Interviewer: The target is an immunity protein Imm33 domain-containing protein from Myxococcus, possibly just one domain of it.

Target sequence: MRVAVARDIREGVMPVNGLRHAVKQGGVGWFIWPGEGPLCQDTDYFVPVCIEHLDTWCPLALPFLGLPPGWRFLTDGPYVDMWFDQKIYDLPID

Starting minibinder: MKEKILELVEKVNKYAEEFEIKIYLEDNHLALEFKDSDGNYKAAVLNKDTGEVFLEFPGLDDNHPIVKEIKEYLEEFAKEIKEANQ

Here is the predicted structure of the unmutated complex.
Amino acid sequence: MRVAVARDIREGVMPVNGLRHAVKQGGVGWFIWPGEGPLCQDTDYFVPVCIEHLDTWCPLALPFLGLPPGWRFLTDGPYVDMWFDQKIYDLPID
Amino acid sequence: MKEKILELVEKVNKYAEEFEIKIYLEDNHLALEFKDSDGNYKAAVLNKDTGEVFLEFPGLDDNHPIVKEIKEYLEEFAKEIKEANQ
């Protein structure tokens, strides 16, 4: 089971940004990246990371992996913001 | 704490098509804000230090199932906080 993690997540830019797409076929639909900007459209920006190794890449994201499809989060540790994004839910990925 | 927040998400997720739903954790407050299609905001806030709860649901029928689910969740969580402060 793999999560798409931004190549530059370890540079420590806050907040950590995440969203979960619905998926049509296997997978979990997670994308995790740094900063408040939108999801980068270049798929080469992301590295597939096994969930077992996510604590090495981005431990701040671990508490949020249980969010349902369509949900998003922002966190810098103490601050947490979560919301449902209908556009993300309505556009499942393969 | 993360388990309690995910529990809240699971309870309100089924209403996410009816309401725009946001959940904040900032300072010592857990806040749920949701907005109906007319743009009216509703709020539920729990102080995680004291267990004090604030609820304001303008324009929402008291019989709406989301009201019951939020109240039950917050009462349980507030009880746990107050017992831990003993």

All structures and binding effects here are computed predictions, not measurements.

What happens in the first round, with V9Q and E10L in the binder's first helix?

Designer: V9 rests against the target's L67, P68 and W71, while E10 has no steady contact. Predicted affinity is far lower, and no reliable complex emerges. A polar glutamine probably suits that hydrophobic patch poorly, though E10L may contribute.

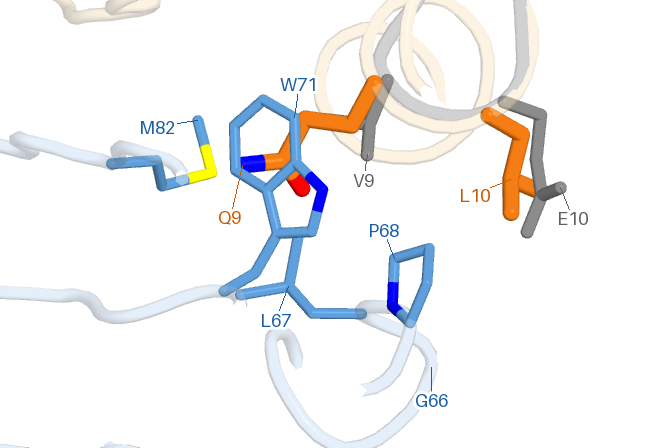
V9Q and E10L laid onto the earlier pose near target L67, P68 and W71, with old side chains gray, new ones orange and target residues blue. Only one of the repeated predictions is pictured each time, with dashes for its possible hydrogen bonds; some don't hold up in repeat predictions, and the text doesn't count them.

Interviewer: What about A16T, further along that helix?

Designer: A16 touches the target's F84. Computed binding goes up, so T16 joins the best design so far. Threonine keeps the same partner, and its extra bulk may fit more snugly against the ring.

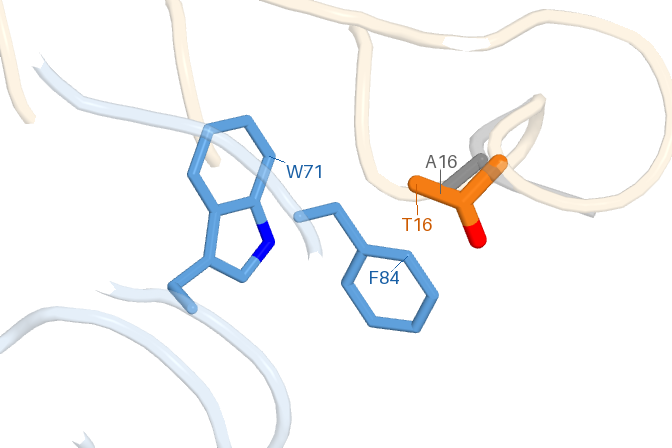
A16T with target W71 and F84.

Interviewer: And I21T, in the binder's first strand?

Designer: I21 packs against the target's W71 and forms a backbone hydrogen bond with its F84. This mutation is predicted to weaken binding greatly, leaving no trustworthy pose. The smaller, more polar threonine probably covers the tryptophan poorly.

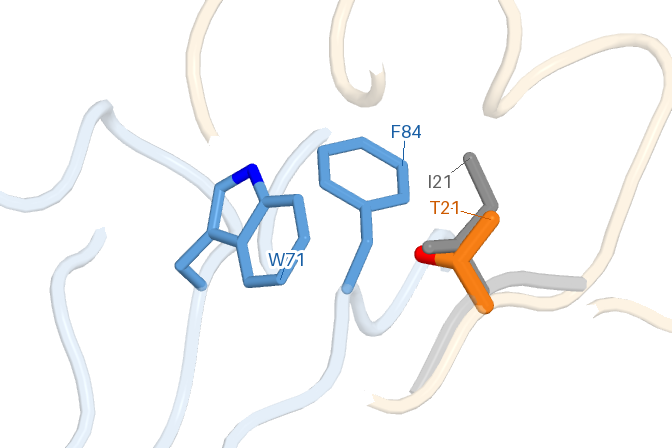
I21T laid onto the earlier pose beside target W71 and F84.

Interviewer: Suppose I21L is paired with L6M?

Designer: L6, in the first helix, lies against the target's G66 and L67, and I21 has the contacts just described. Predicted affinity is about the same, so neither is kept. Both replacements preserve those contacts, suggesting that similar hydrophobic side chains can stand in.

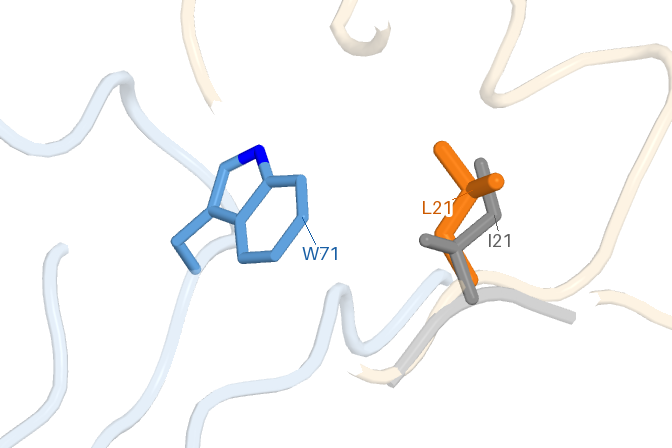
I21L beside target W71.

Interviewer: How do aromatics fare there, with L6Y and I21W?

Designer: They replace the same leucine on target G66 and L67 and isoleucine on W71. The pair is expected to hurt. Y6 hydrogen-bonds to the target backbone at P63 and G66 but loses L67, while W21 keeps its backbone bond and loses W71. The rings may fit poorly, and the new hydrogen bonds apparently cannot replace the lost packing.

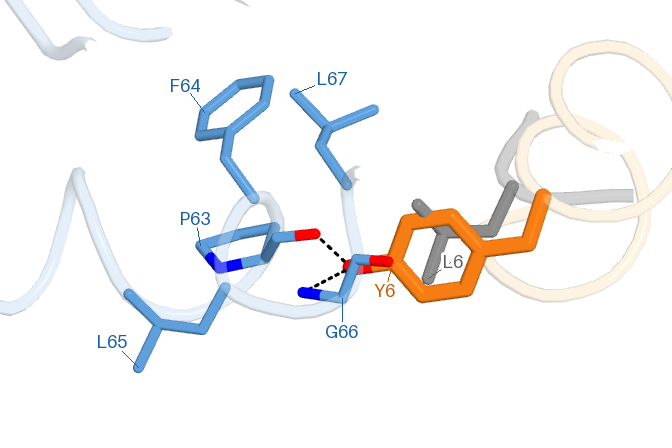
L6Y with the target stretch from P63 to L67.

Interviewer: What follows from L6N with L25I?

Designer: L6 covers target G66 and L67, while L25, in the first strand, both packs and backbone-bonds with target V80. Computed binding drops sharply. I25 retains its contacts, but N6 has no stable partner, the binder shifts, and its I21 leaves target W71. I suspect the polar asparagine, although neither mutation appears alone.

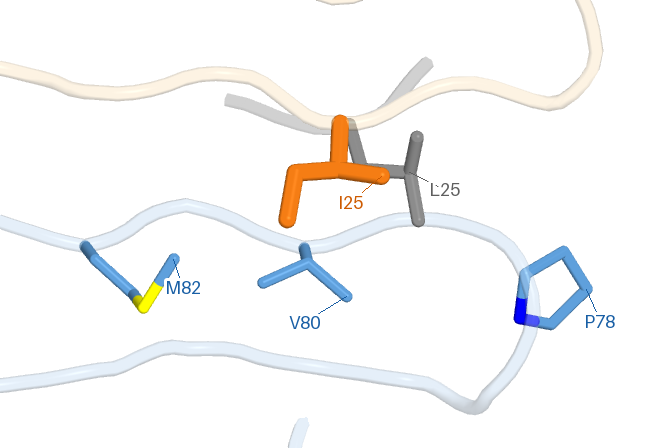
L25I with target P78, V80 and M82.

Interviewer: Next come K2A and K22E. What do those lysines do?

Designer: K2, in the first helix, touches the target's P63. K22, in the first strand, lies against the target's W83 and D81, forming a salt bridge with the latter. Predicted affinity increases, and both mutations are carried forward. A2 still touches P63, E22 keeps both neighbors, and the binder's Y24 picks up contact with D81. Yet E22 puts like charges close together, so the contacts don't readily explain the gain, and neither mutation can claim it alone.

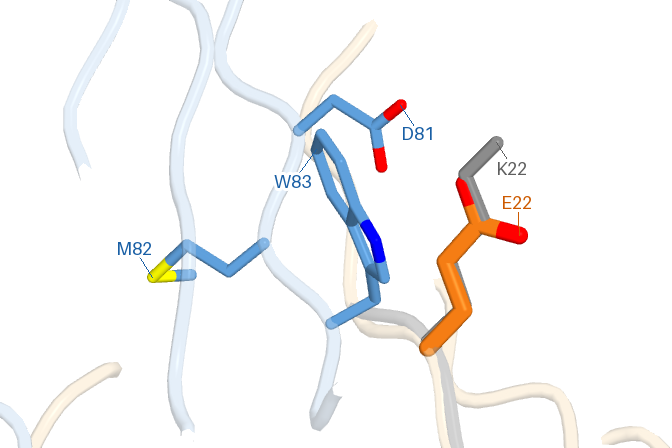
K22E with target D81, M82 and W83.

Interviewer: Then what about E22R together with I23V?

Designer: E22 sits by target D81 and W83. Its strand neighbor I23 packs against target W71 and M82 and backbone-bonds to M82. Predicted affinity is lower. R22 gains a salt bridge to D81 and a hydrogen bond to target Y79, and V23 keeps the isoleucine's partners. The contacts leave this loss unexplained.

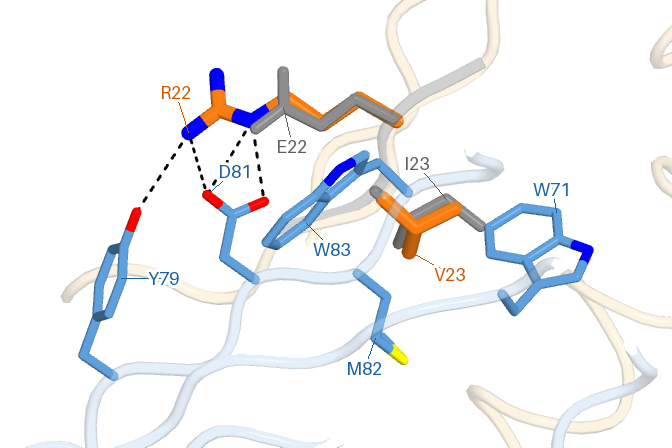
E22R and I23V with target W71, Y79, D81, M82 and W83.

Interviewer: What does L6I do by itself?

Designer: Leucine reaches both G66 and L67 on the target. The swap is predicted to weaken binding. Isoleucine touches only L67, perhaps because branching nearer the backbone fits less well in these surroundings.

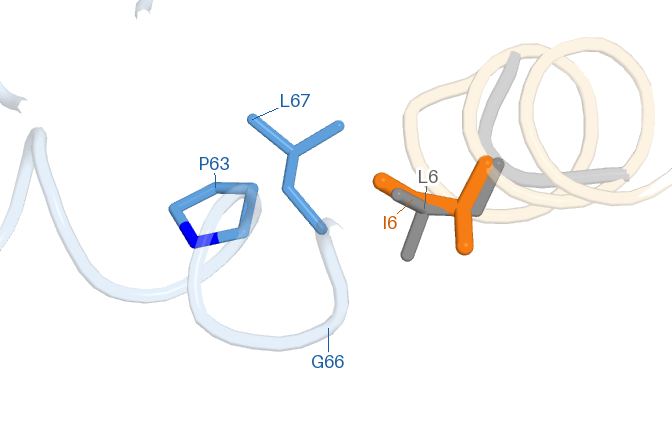
L6I with target P63, G66 and L67.

Interviewer: And I21T again, now with A2 and E22 present?

Designer: I21 still meets target W71 and backbone-bonds to F84. Once more, computed binding goes far down. This time there is a pose to inspect: T21 keeps the backbone bond but loses W71, which supports the idea that hydrophobic packing matters here.

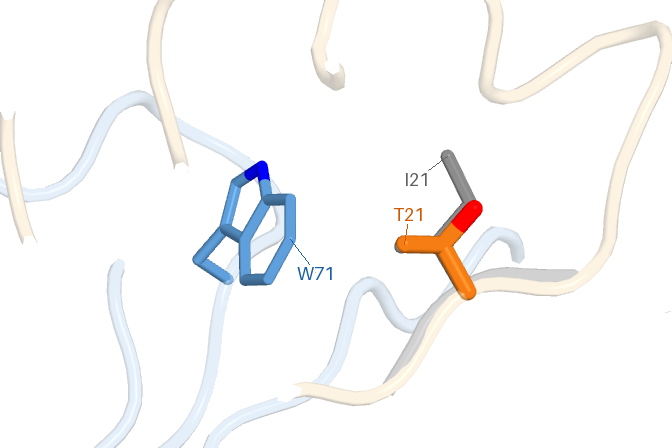
I21T beside target W71.

Interviewer: How about combining L6I with V9A?

Designer: L6 contacts target G66 and L67, and V9 contacts L67, P68 and W71. Predicted affinity is essentially unchanged, and the best design so far stays. A9 keeps only W71, but I6 now reaches target F64, G66, L67 and M82. The smaller alanine may let the helix settle so that isoleucine fits better than it does alone.

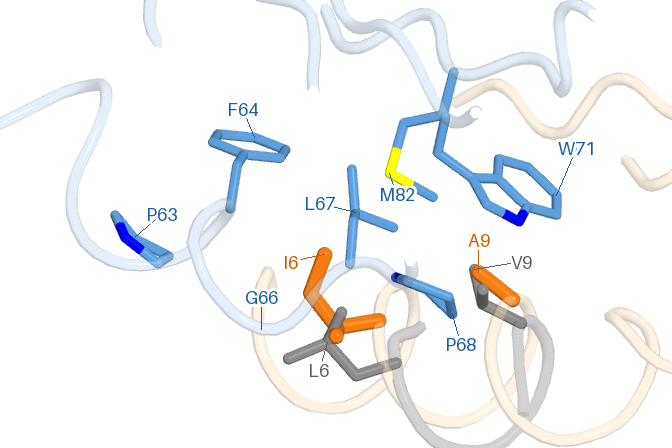
L6I and V9A with target F64, G66, L67, P68, W71 and M82.

Interviewer: What happens with N13D and E22R?

Designer: N13, in the first helix, touches target P68 and hydrogen-bonds to W71, while E22 lies by D81 and W83. Predicted affinity decreases. D13 keeps both contacts, and R22 forms a salt bridge with D81. Either mutation could be responsible, but again that bridge brings no net benefit.

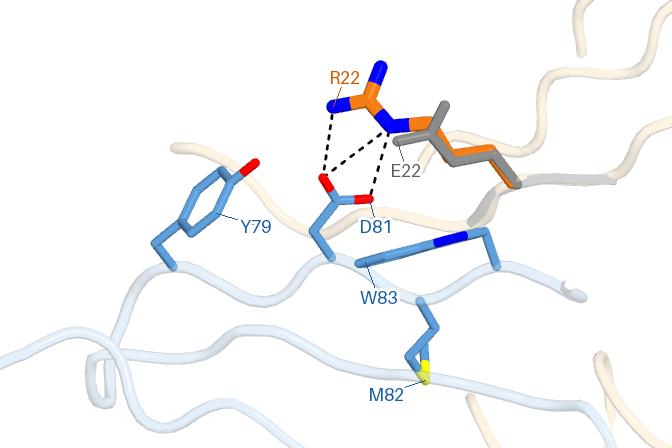
E22R with target Y79, D81, M82 and W83.

Interviewer: And if N13D goes with I23V?

Designer: N13 meets target P68 and W71, and I23 spans W71 and M82. This combination is expected to hurt. D13 holds its contacts, while V23 keeps M82 but no longer reaches W71. The pairing cannot tell us whether the new charge or the shorter side chain is at fault.

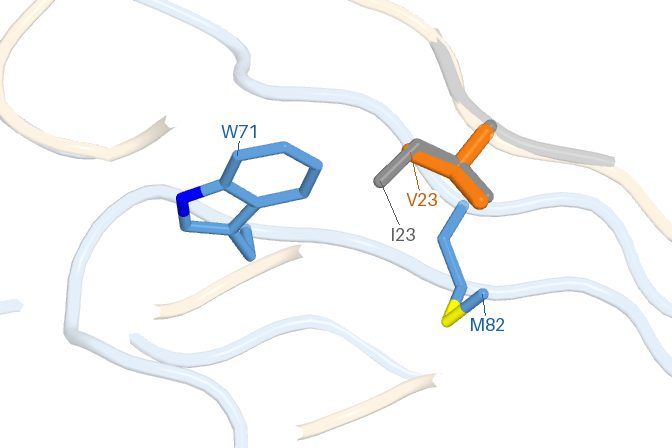
I23V with target W71 and M82.

Interviewer: What do the predictions say about L6A with I23R?

Designer: L6 lies on target G66 and L67, and I23 on W71 and M82. Computed binding falls steeply, with no convincing complex. Alanine removes hydrophobic bulk while arginine brings charge into a nonpolar patch, and either could plausibly disrupt the interface.

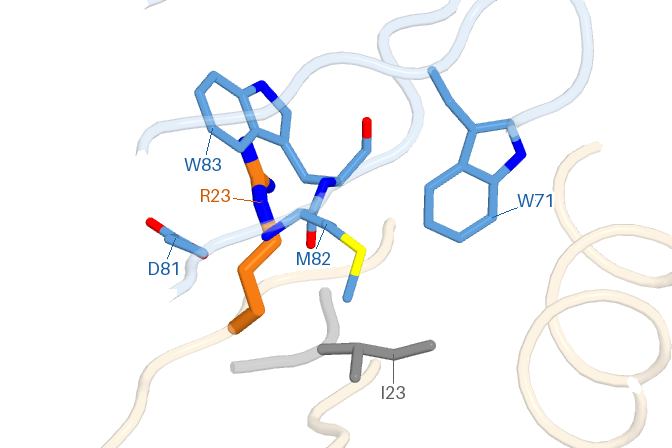
I23R laid onto the earlier pose near target W71, D81, M82 and W83.

Interviewer: What about N13D alone?

Designer: The asparagine has its contact with target P68 and its hydrogen bond to W71. Predicted affinity is lower. Aspartate preserves both, so the cost may come from placing a charge against nonpolar rings. It could also account for the losses in both earlier pairs containing N13D.

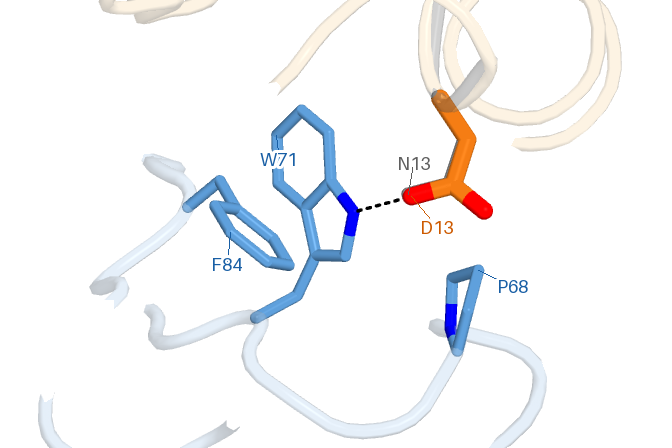
N13D with target P68, W71 and F84.

Interviewer: And V12D, one position earlier?

Designer: V12 leans on the target's W71. The mutation is predicted to weaken binding severely, and no dependable pose remains. Aspartate probably removes hydrophobic cover from the ring and is costly to shield from water.

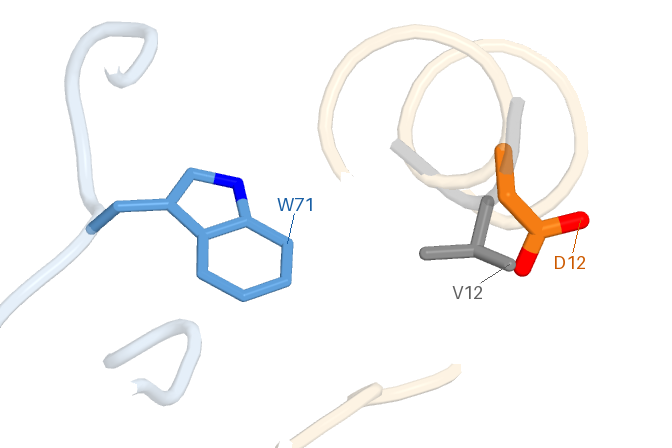
V12D laid onto the earlier pose beside target W71.

Interviewer: How do two methionines fare, L6M and L25M?

Designer: L6 touches target G66 and L67, and L25 packs and backbone-bonds with V80. Computed binding holds about steady, so neither is adopted. M25 keeps its contacts, M6 touches only L67, and the binder's A2 loses target P63. Flexible hydrophobic side chains seem acceptable here despite those losses.

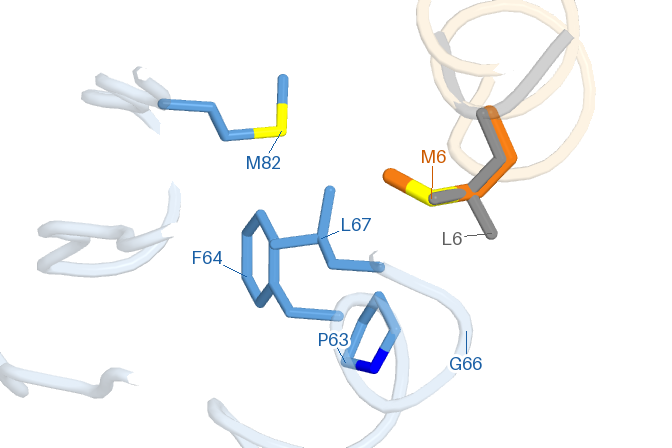
L6M with target P63, F64, G66, L67 and M82.

Interviewer: What about A2M with I23V?

Designer: A2 touches target P63, while I23 packs against W71 and M82. Predicted affinity is higher, and both mutations are kept. M2 reaches target F64 as well as P63, while V23 loses W71 but keeps its packing and backbone bond with M82. The methionine's longer hydrophobic reach is a plausible reason, though neither mutation is isolated.

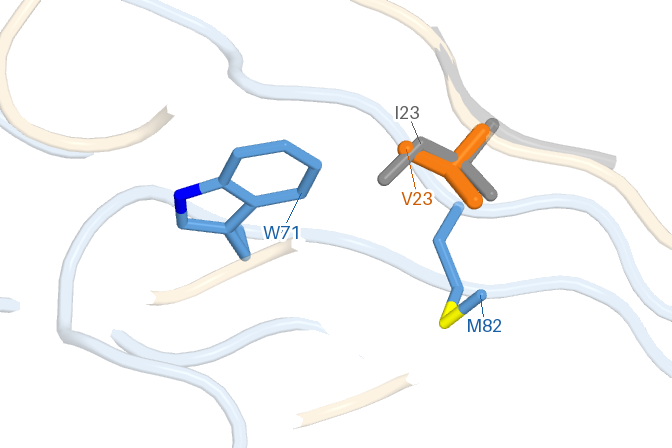
I23V with target W71 and M82.

Interviewer: Which design is best overall?

Designer: That one, carrying K2M, A16T, K22E and I23V. Its modelled interface is confident, and its predicted affinity is far higher than the starting design's.

Final sequence: MMEKILELVEKVNKYTEEFEIEVYLEDNHLALEFKDSDGNYKAAVLNKDTGEVFLEFPGLDDNHPIVKEIKEYLEEFAKEIKEANQ

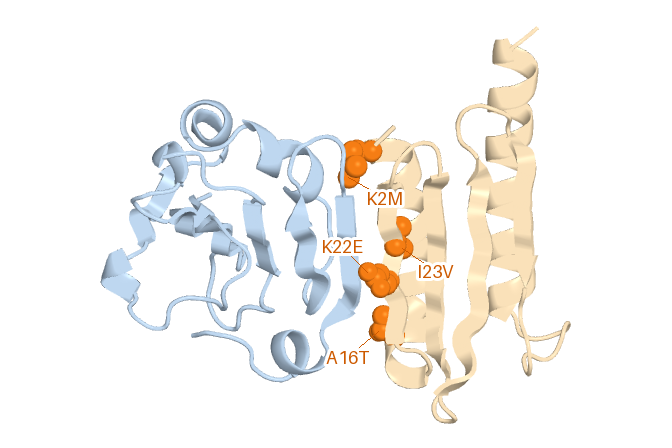
The final complex, with the target pale blue, the binder pale orange and side chains that differ from the start as orange spheres.

Interviewer: So what does this target want from a binder?

Designer: The predictions favor a strand whose positions 21, 23 and 25 make backbone bonds to the target's F84, M82 and V80, beside a helix covering its hydrophobic surface. Around target W71, they favor valine at binder positions 9 and 12, neutral asparagine at 13, and isoleucine or leucine at 21. Position 6 suits leucine or methionine against target L67, and position 16 prefers threonine to alanine against F84. On evidence from paired mutations, methionine suits position 2 by target P63 and F64, valine or isoleucine suits 23, leucine or methionine suits 25, and glutamate is acceptable at 22, where a salt bridge to target D81 appears unnecessary.

The clearest things to avoid are aspartate at 12 or 13 and threonine at 21. Less certainly, the predictions also disfavor large aromatics at 6 and 21, asparagine or alanine at 6, glutamine at 9 and arginine at 23.